Recognizing an aromatic surface on an archaeal dUTPase

Exposed aromatic rings offer a binder broad surfaces to cover, but charged groups beside them are costly to take out of water. One site on the probable deoxyuridine 5'-triphosphate nucleotidohydrolase (dUTPase) of Archaeoglobus fulgidus posed both problems, with tryptophans and tyrosines lying among loops that carried acidic and basic side chains. The structures and binding effects described here were all computed, and none was measured.

Target sequence: MAVLSGDEIRKLIQKEGLIRDYVDLETQIQPNGFDCTLRSVYRLRGCGRVDFDNSRRELPELEEVEFRDWVYLPKGVYRAKLNEVVRLGNDIMAIARPRSTLIRCGANVLTAVWDAGYEGRSEVSIVVHNDYGIWLSRNARIIQLVFIRLSSPTKGYEGVYKGENIDS

Starting minibinder, 68 residues: VRRRRRRNERELSRFLRLARRYLRARRNGSSGRRIRRELRRLRRAARRMSDPELQEGAEQQVRRAARN

In silico complex, binder last:
């Protein structure tokens, strides 16, 4: 009804391209969500600035943490890019939570809301609280998306991040 | 690629086992000689990793663990 099941997500992937660039559909489909995977990790290298209307918004510069198969992240805050590109119609939004394995390793994954009408390869924040750090593999499943059908369609997302990272 | 990936996974698993052993020795109040021996083994395992990015990560993990 309101939250999409794994079968509904699979159908929307196949018929409408709800999600693309995943690693393995069957592993990533969950009973009531979809697990997204780690593509790349970045350190924050600057101060940020946030205001009401975004006219003075400044994002910190990023420094990529290069790795092949595995990356070690000591305690700290990172930005990360997911593999998956999400394409939402005007009647579906999404939220996400970290996989429980990340939580049990003392790490959090912070996300914004996916507004209806959004399309892009999303970025998330990884916060490692564990003093001993964490090892993440390339394509590690780090969050689960939960898709929520709006009670009525909306005009759709037209913010600055629409189309972000699709080609990168 | 398949042999490199398997070797890297084996090396990382061995390193993490040694890291657990070192941390356990510190937590259990082992002798300074025992703790230094375990740390040497851990450092050696990190330096001997075949993949440079794994080596760098492992050495960083060791520096943080030894600092605590």
């Amino acid at each position: 009804m309101a939250v999409l099941s794994g079968d509904e997500i699979r159908k929307l992937i196949q018929k409408e391209g709800l999600i693309r660039d995943y690693v393995d559909l069957e592993t990533q489909i969950q009973p009531n969500g979809f697990d997204c995977t780690l593509r790349s990790v970045y350190r924050l290298r600057g101060c940020g600035r946030v205001d009401f209307d975004n006219s003075r918004r400044e994002l910190p510069e990023l420094e990529e943490v290069e790795f092949r198969d595995w990356v070690y992240l000591p305690k700290g805050v990172y930005r990360a890019k997911l593999n998956e590109v999400v394409r939402l119609g005007n009647d579906i939004m999404a939220i996400a939570r970290p996989r429980s394995t990340l939580i049990r390793c003392g790490a959090n994954v912070l996300t914004a809301v996916w507004d209806a009408g959004y399309e892009g390869r999303s970025e998330v924040s990884i916060v490692v609280h564990n003093d001993y750090g964490i090892w993440l593999s390339r394509n590690a499943r780090i969050i689960q998306l939960v898709f929520i059908r709006l009670s009525s369609p909306t005009k759709g997302y037209e913010g600055v991040y629409k189309g972000e990272n699709i080609d990168s | 690629v398949r042999r490199r990936r398997r070797r890297n996974e084996r090396e990382l698993s061995r390193f993490l086992r040694l890291a657990r052993r070192y941390l356990r020795a510190r937590r259990n109040g082992s002798s300074g000689r025992r703790i230094r021996r375990e740390l040497r083994r851990l450092r050696r395992a990190a330096r001997r990793m075949s993949d440079p990015e794994l080596q760098e990560g492992a050495e960083q993990q060791v520096r943080r663990a030894a600092r605590n």

The binder met the target mainly through helices 1 and 3. Its Leu12 and Leu54 lay against the target's Trp70 and Trp135, and its Gln60 and Gln61 against the target's Tyr72. Each trial altered the parent sequence, meaning the best design up to that point.

Trial 1 combined Q60F and Q61M, and the variant was expected to be a slightly weaker binder. Besides covering target Tyr72, binder Gln60 had touched target Pro74, and binder Gln61 had hydrogen-bonded to target Trp135. The variant could not be placed reliably, so the cause remained uncertain, and it was set aside.

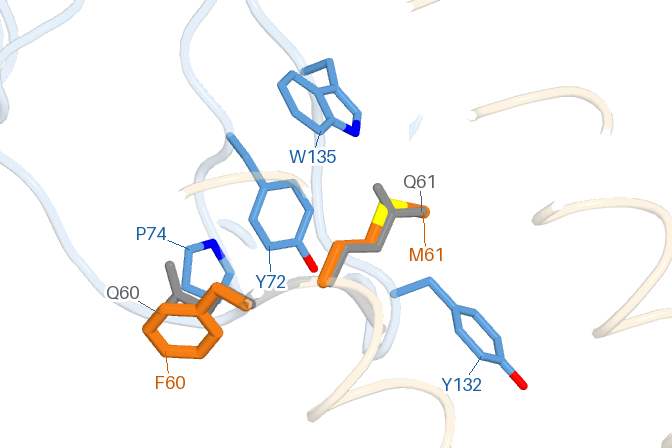
Q60F and Q61M, with old side chains in gray, new ones in orange, and target Tyr72, Pro74, Tyr132 and Trp135 in blue. These views use one predicted model apiece and draw its polar contacts as dashes; only those that persist from model to model count as bonds in the text.

In trial 2, Q60E left predicted binding about the same. Glutamate, similar in shape to glutamine, stayed against target Tyr72 but left Pro74. Binder Glu53 gained a salt bridge to target Arg68 while approaching the like charge of target Glu66, effects that may have cancelled. The parent sequence stood.

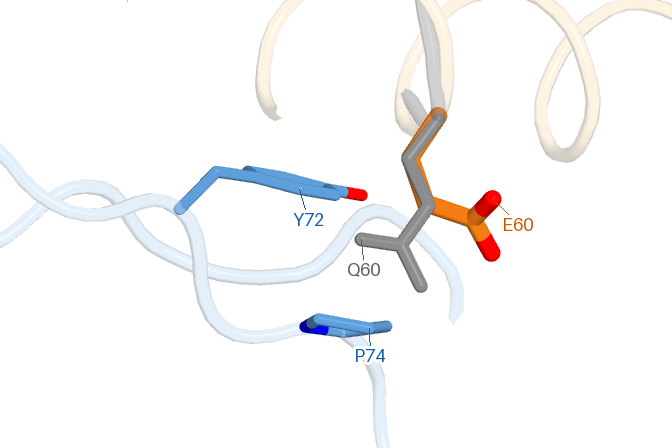
Q60E beside target Tyr72 and Pro74.

Trial 3, A58L with Q61L, was expected to give a far weaker binder and was discarded. Binder Ala58 had only grazed target Trp135, and leucine could not reproduce the glutamine's hydrogen bond to that ring. Crowding was possible, but no dependable model of the complex emerged to show it.

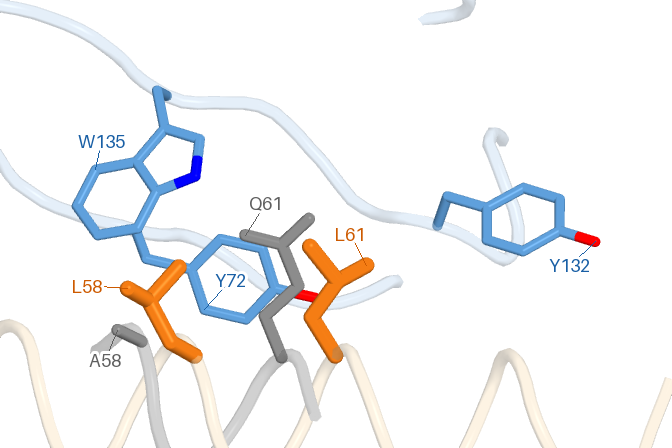
A58L and Q61L near target Tyr72, Tyr132 and Trp135.

With R26K and L54M, the design in trial 4 was expected to be a far stronger binder, and it became the parent sequence. Binder position 26 made no lasting contact before or after. Met54, on helix 3, covered target Trp70 and Trp135 as leucine had, while binder Arg64 gained a salt bridge to target Asp131. Flexible, unbranched methionine may have fitted the rings better, although neither mutation was tested alone.

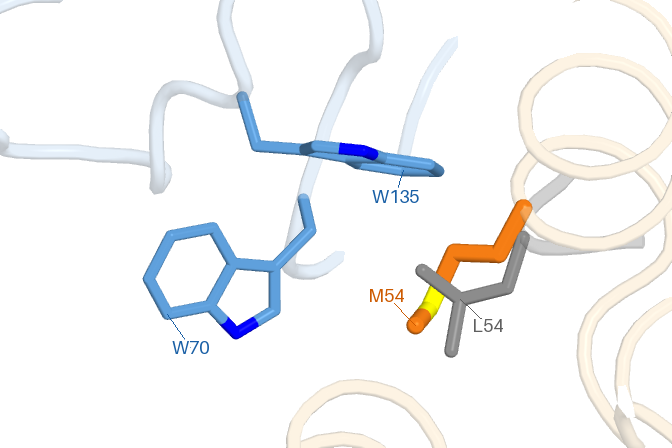
L54M beside target Trp70 and Trp135.

Trial 5 paired N8R with R64I, and predicted affinity hardly moved. On helix 1, Arg8 replaced a hydrogen bond to target Asp69 with a salt bridge but came near the positive target Arg68, while binder Arg4 lost the same pair of charge interactions. Binder Ile64 gave up target Pro74 and Asp131 for Tyr72. These exchanges apparently balanced, and neither mutation was kept.

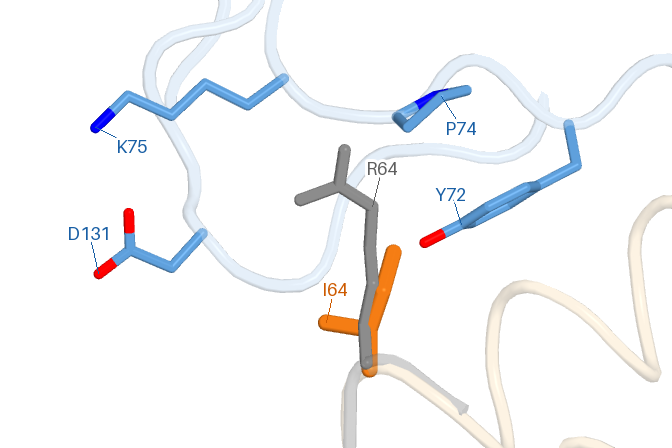
R64I among target Tyr72, Pro74, Lys75 and Asp131.

E9D and L23I, both on helix 1, were expected to make a stronger binder in trial 6 and were carried forward. Binder Glu9 had scarcely reached target Trp70, whereas the shorter aspartate formed a hydrogen bond with it. Binder Ile23 preserved the contact with target Tyr132. The new bond offered a plausible explanation, though isoleucine's shape could also have contributed.

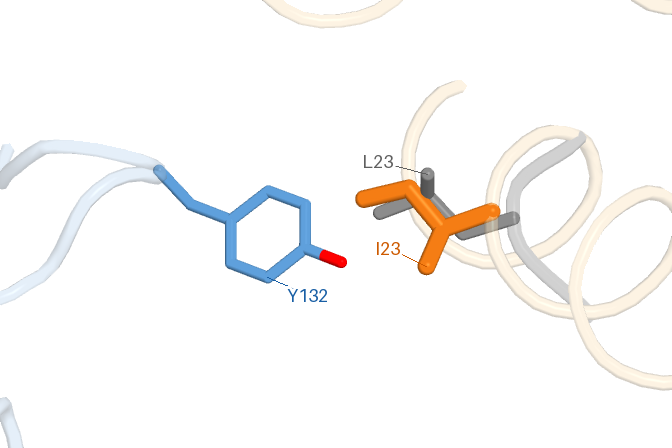
L23I beside target Tyr132.

Trial 7 introduced M54S and R64W, giving what was expected to be a far weaker binder. Small, polar Ser54 left the target's two tryptophans almost untouched. Binder Trp64 lay against target Asp131 and Tyr132 but lacked arginine's salt bridge and its contact with target Pro74. Either loss could have mattered, and the parent sequence was retained.

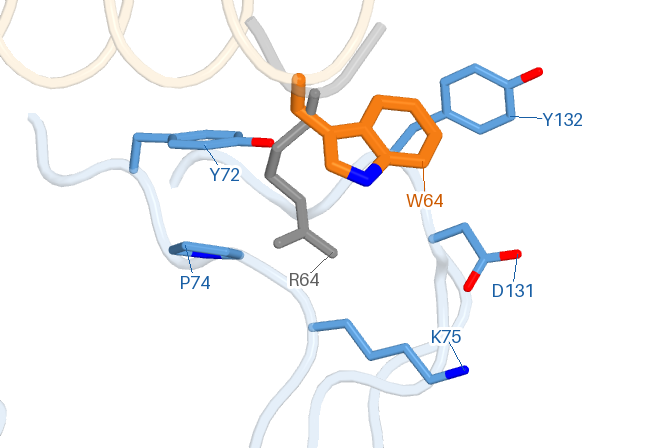
R64W near target Tyr72, Pro74, Asp131 and Tyr132.

R5H alone, in trial 8, was expected to yield a slightly weaker binder and was dropped. Arg5 on helix 1 had rested against target Asp69, which histidine only brushed. A long, positive side chain probably suited this acidic loop residue better than a short, mostly neutral one.

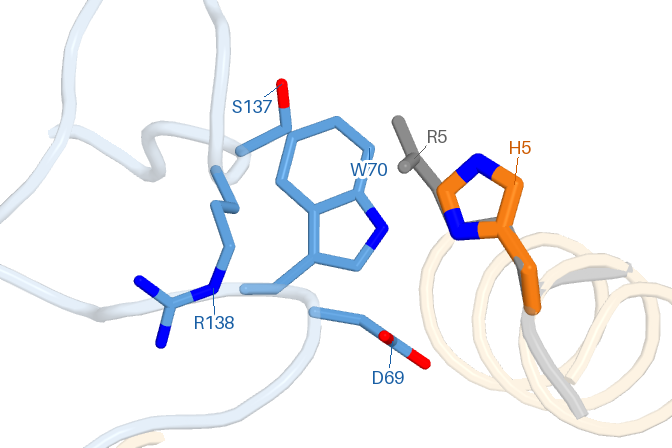
R5H with target Asp69, Trp70, Ser137 and Arg138.

Trial 9 brought R2S and N68L, and the result was expected to be a stronger binder. Binder position 2 had no persistent contact in either form. At the binder's C terminus, leucine settled against target Asp131 and Tyr132, which asparagine had hardly met. Added nonpolar contact was the likelier cause, though the mutations were not separated, and both entered the parent sequence.

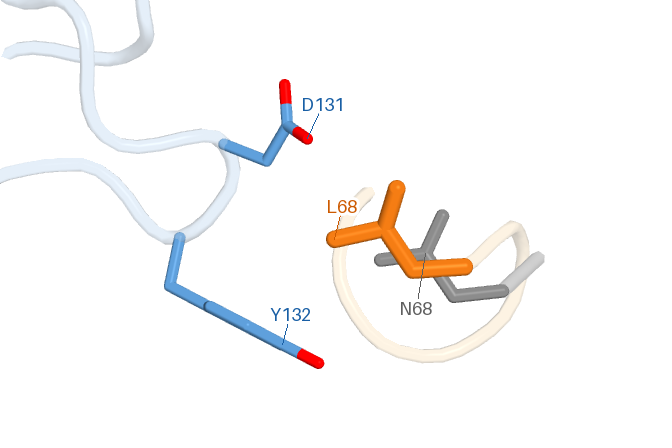
Binder mutation N68L beside target Asp131 and Tyr132.

A far weaker binder was expected from R5K and G57K in trial 10, and both were rejected. Binder Lys5 largely lost hold of target Asp69. Lys57 on helix 3 reached target Tyr72 and Trp135, which glycine had only skimmed, but brought its charge close to target Arg43. Binder Leu16 and Met54 also lost contact with Trp135. Repulsion and disturbed packing may both have contributed.

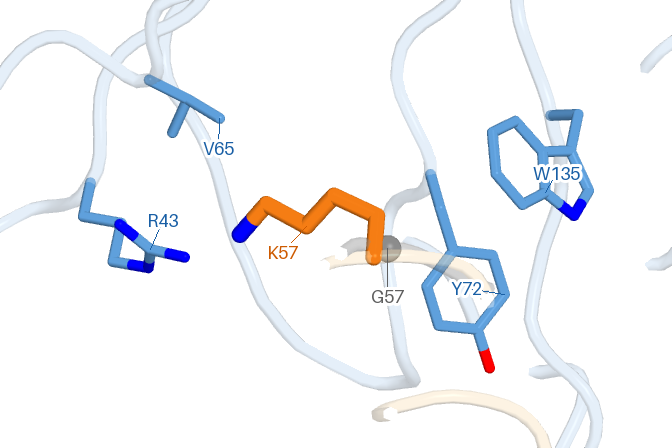
G57K among target Arg43, Val65, Tyr72 and Trp135.

Trial 11 joined D51Y to M54I and was also expected to give a far weaker binder. Tyr51, in a binder loop, found no stable partner. Ile54 still touched both target tryptophans, but binder Leu16 and Ala58 came away from Trp135, and binder Glu53 from target Phe67. Isoleucine's branch near the backbone might have shifted the helix, though the tyrosine could not be cleared of blame. Neither mutation was kept.

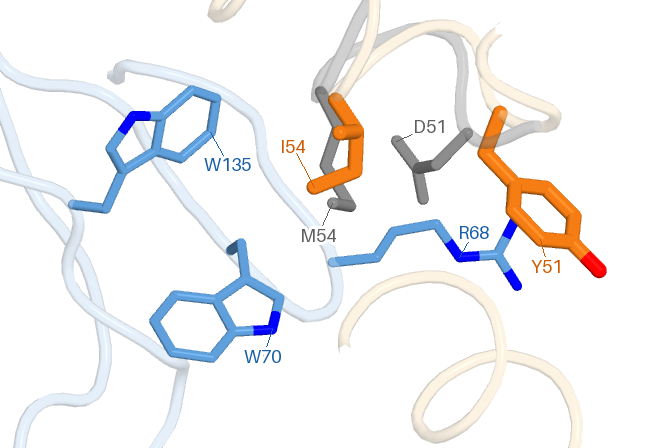
D51Y and M54I near target Arg68, Trp70 and Trp135.

The R4Y and Q61Y variant of trial 12 was expected to be a weaker binder and was not adopted. Binder Tyr4 forfeited the salt bridge to target Asp69. Binder Tyr61 stayed on target Tyr72 without the hydrogen bond to Trp135, a ring that also lost contact with binder Leu16 and Met54. The cost could not be assigned to either mutation.

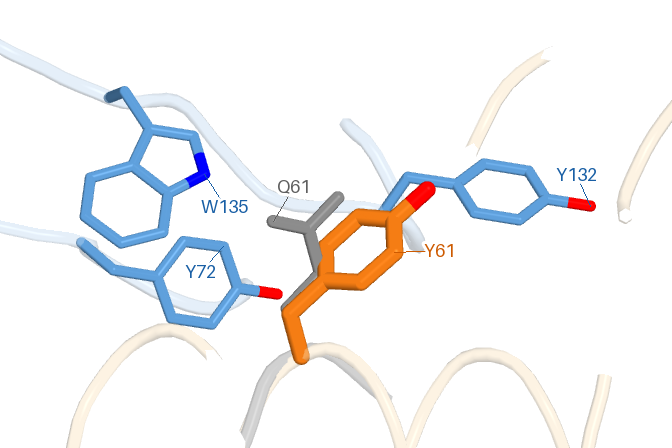
Q61Y with target Tyr72, Tyr132 and Trp135.

Trial 13 tested Q61F, which was expected to make a slightly stronger binder and joined the parent sequence. Phenylalanine kept the contact with target Tyr72, and binder Ala65 now met target Tyr132. The same contacts with target Trp135 disappeared as in trial 12, so aromatic packing seemed just able to repay their loss. The earlier setback therefore probably lay in R4Y or in the hydroxyl of Tyr61.

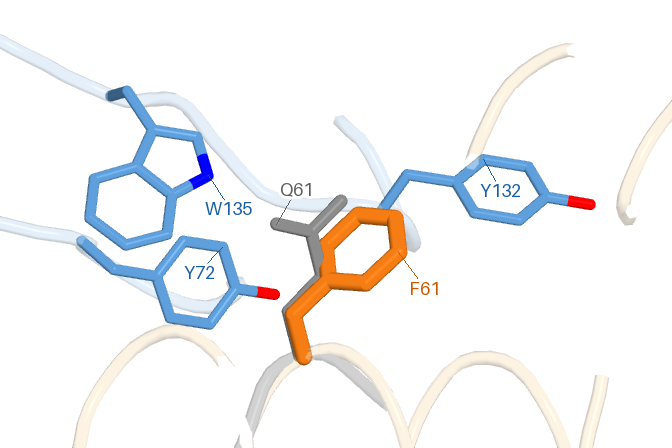
Q61F with target Tyr72, Tyr132 and Trp135.

In trial 14, R36Q and the reversion F61Q produced no appreciable change in predicted binding. Position 36, on helix 2, had no regular target contact. Binder Gln61 regained its hydrogen bond to target Trp135, and packing on that ring returned, while binder Ala65 left target Tyr132. The two arrangements appeared nearly equivalent, and the parent sequence kept Arg36 and Phe61.

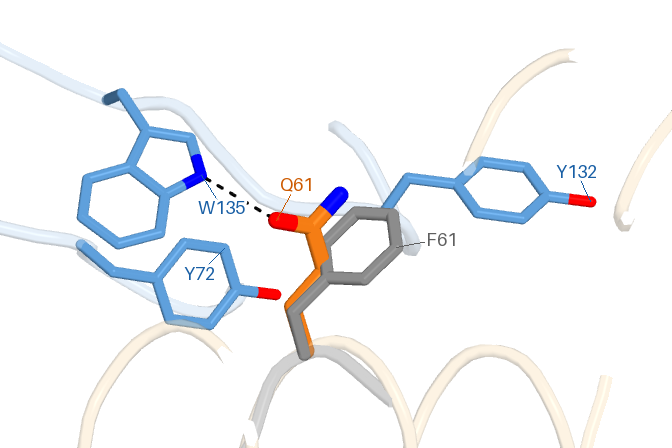
F61Q with target Tyr72, Tyr132 and Trp135.

N8S with Q60E, in trial 15, was expected to bind about as well as the parent sequence, which stayed in place. Binder Ser8 preserved the hydrogen bond to target Asp69, suggesting that another small donor could serve there. Binder Glu60 again held target Tyr72 and released Pro74.

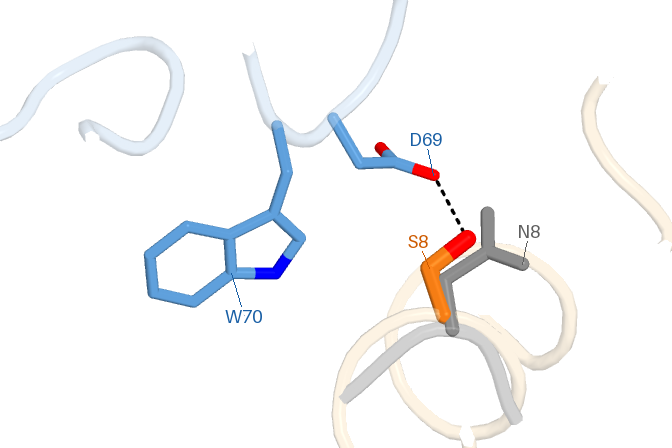
N8S beside target Asp69 and Trp70.

Trial 16 combined E53L with Q60E, and this design, expected to be a stronger binder, became the parent sequence. Leu53 on helix 3 lay against target Glu66 as well as Phe67, while binder Glu60 behaved as before. Because Q60E had been neutral in earlier backgrounds, leucine probably supplied the gain. It offered the phenyl ring a nonpolar partner and removed a negative charge from beside an acidic residue.

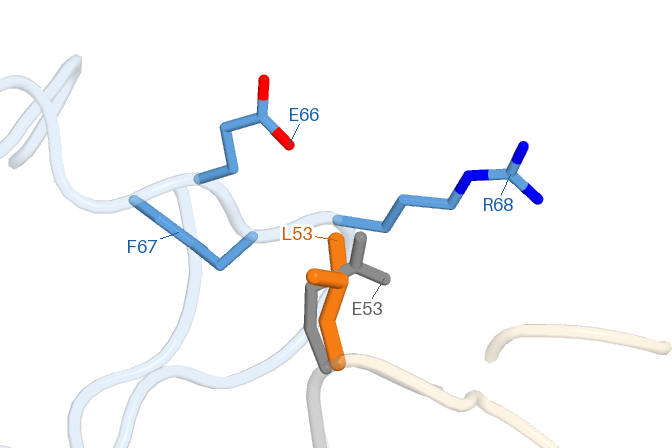
E53L near target Glu66, Phe67 and Arg68.

After F61T in trial 17, the design was expected to be a weaker binder, so phenylalanine stayed. Binder Phe61 had by then spanned target Tyr72 and Tyr132. Threonine kept the first contact and hydrogen-bonded to target Trp135, but lost the second. For so small a side chain, the bond apparently did not make up for the reduced coverage.

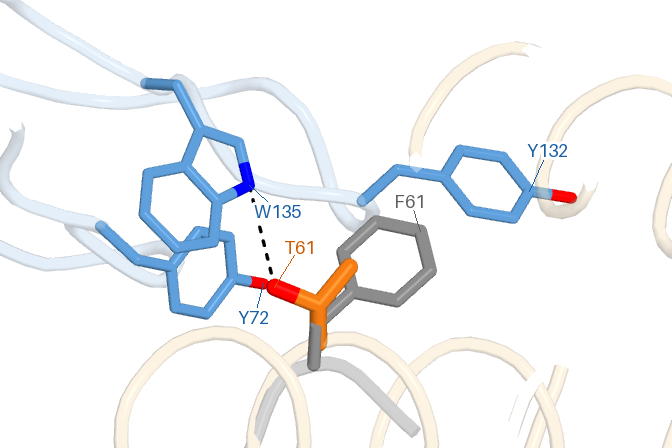
F61T with target Tyr72, Tyr132 and Trp135.

Trial 18 introduced G57M, which left predicted affinity essentially level and was not retained. Methionine reached target Phe67, Val71, Tyr72 and Trp135, while binder Glu60 lost its contact with Tyr72. The contacts did not readily explain why so much new packing brought no gain. They did suggest that bulk at position 57 was not by itself the difficulty in trial 10.

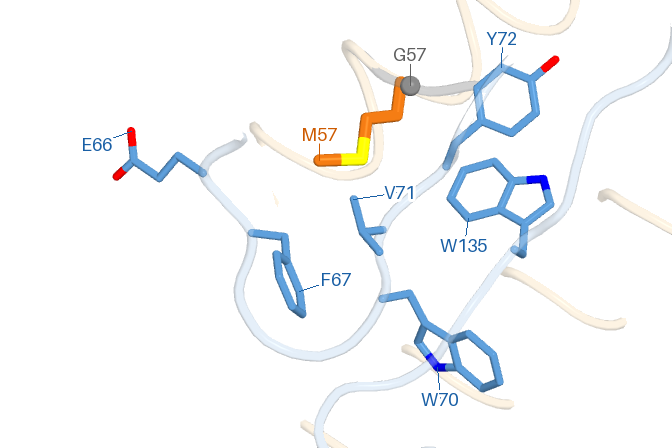
G57M among target Phe67, Val71, Tyr72 and Trp135.

The best design was thus that of trial 16, carrying R2S, E9D, L23I, R26K, E53L, L54M, Q60E, Q61F and N68L. It was expected to be a far stronger binder than the starting design, and its interface was modelled with confidence.

Final sequence: VSRRRRRNDRELSRFLRLARRYIRAKRNGSSGRRIRRELRRLRRAARRMSDPLMQEGAEEFVRRAARL

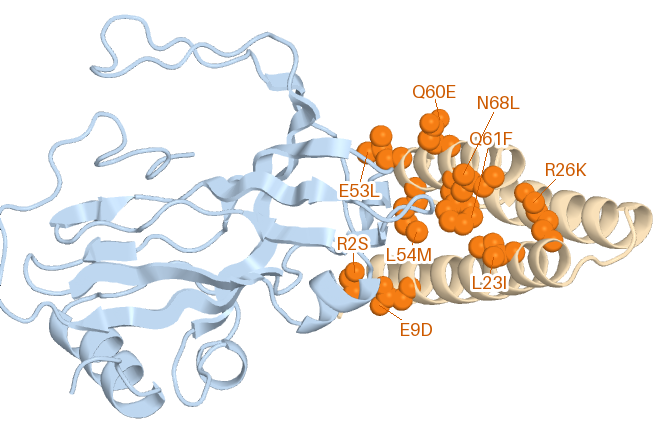
The final complex, with the target in pale blue, the binder in pale orange and the side chains that differ from the start as orange spheres.

The predictions favored well-fitted nonpolar side chains over the target's aromatic rings. Binder Leu12, Met54 and Ala58 together covered target Trp70 and Trp135, binder Leu53 met target Phe67, and binder Ile23 and Leu68 met target Tyr132. Methionine at position 54 accompanied the largest gain, whereas serine and isoleucine there accompanied large losses, always alongside a second mutation. At binder position 61, over target Tyr72, phenylalanine was at most slightly preferred to glutamine and plainly preferred to threonine.

On helix 1, the predictions favored polar partners for the target's Asp69 and Trp70: arginines at positions 4 and 5, a hydrogen-bond donor at 8 and aspartate at 9. Binder position 60 accepted either glutamine or glutamate. The changes to avoid appeared to be shrinking or branching the side chain at 54, removing the arginines near target Asp69, and placing a positive charge at 57 beside target Arg43. An added contact did not ensure stronger predicted binding, particularly when neighboring residues lost theirs.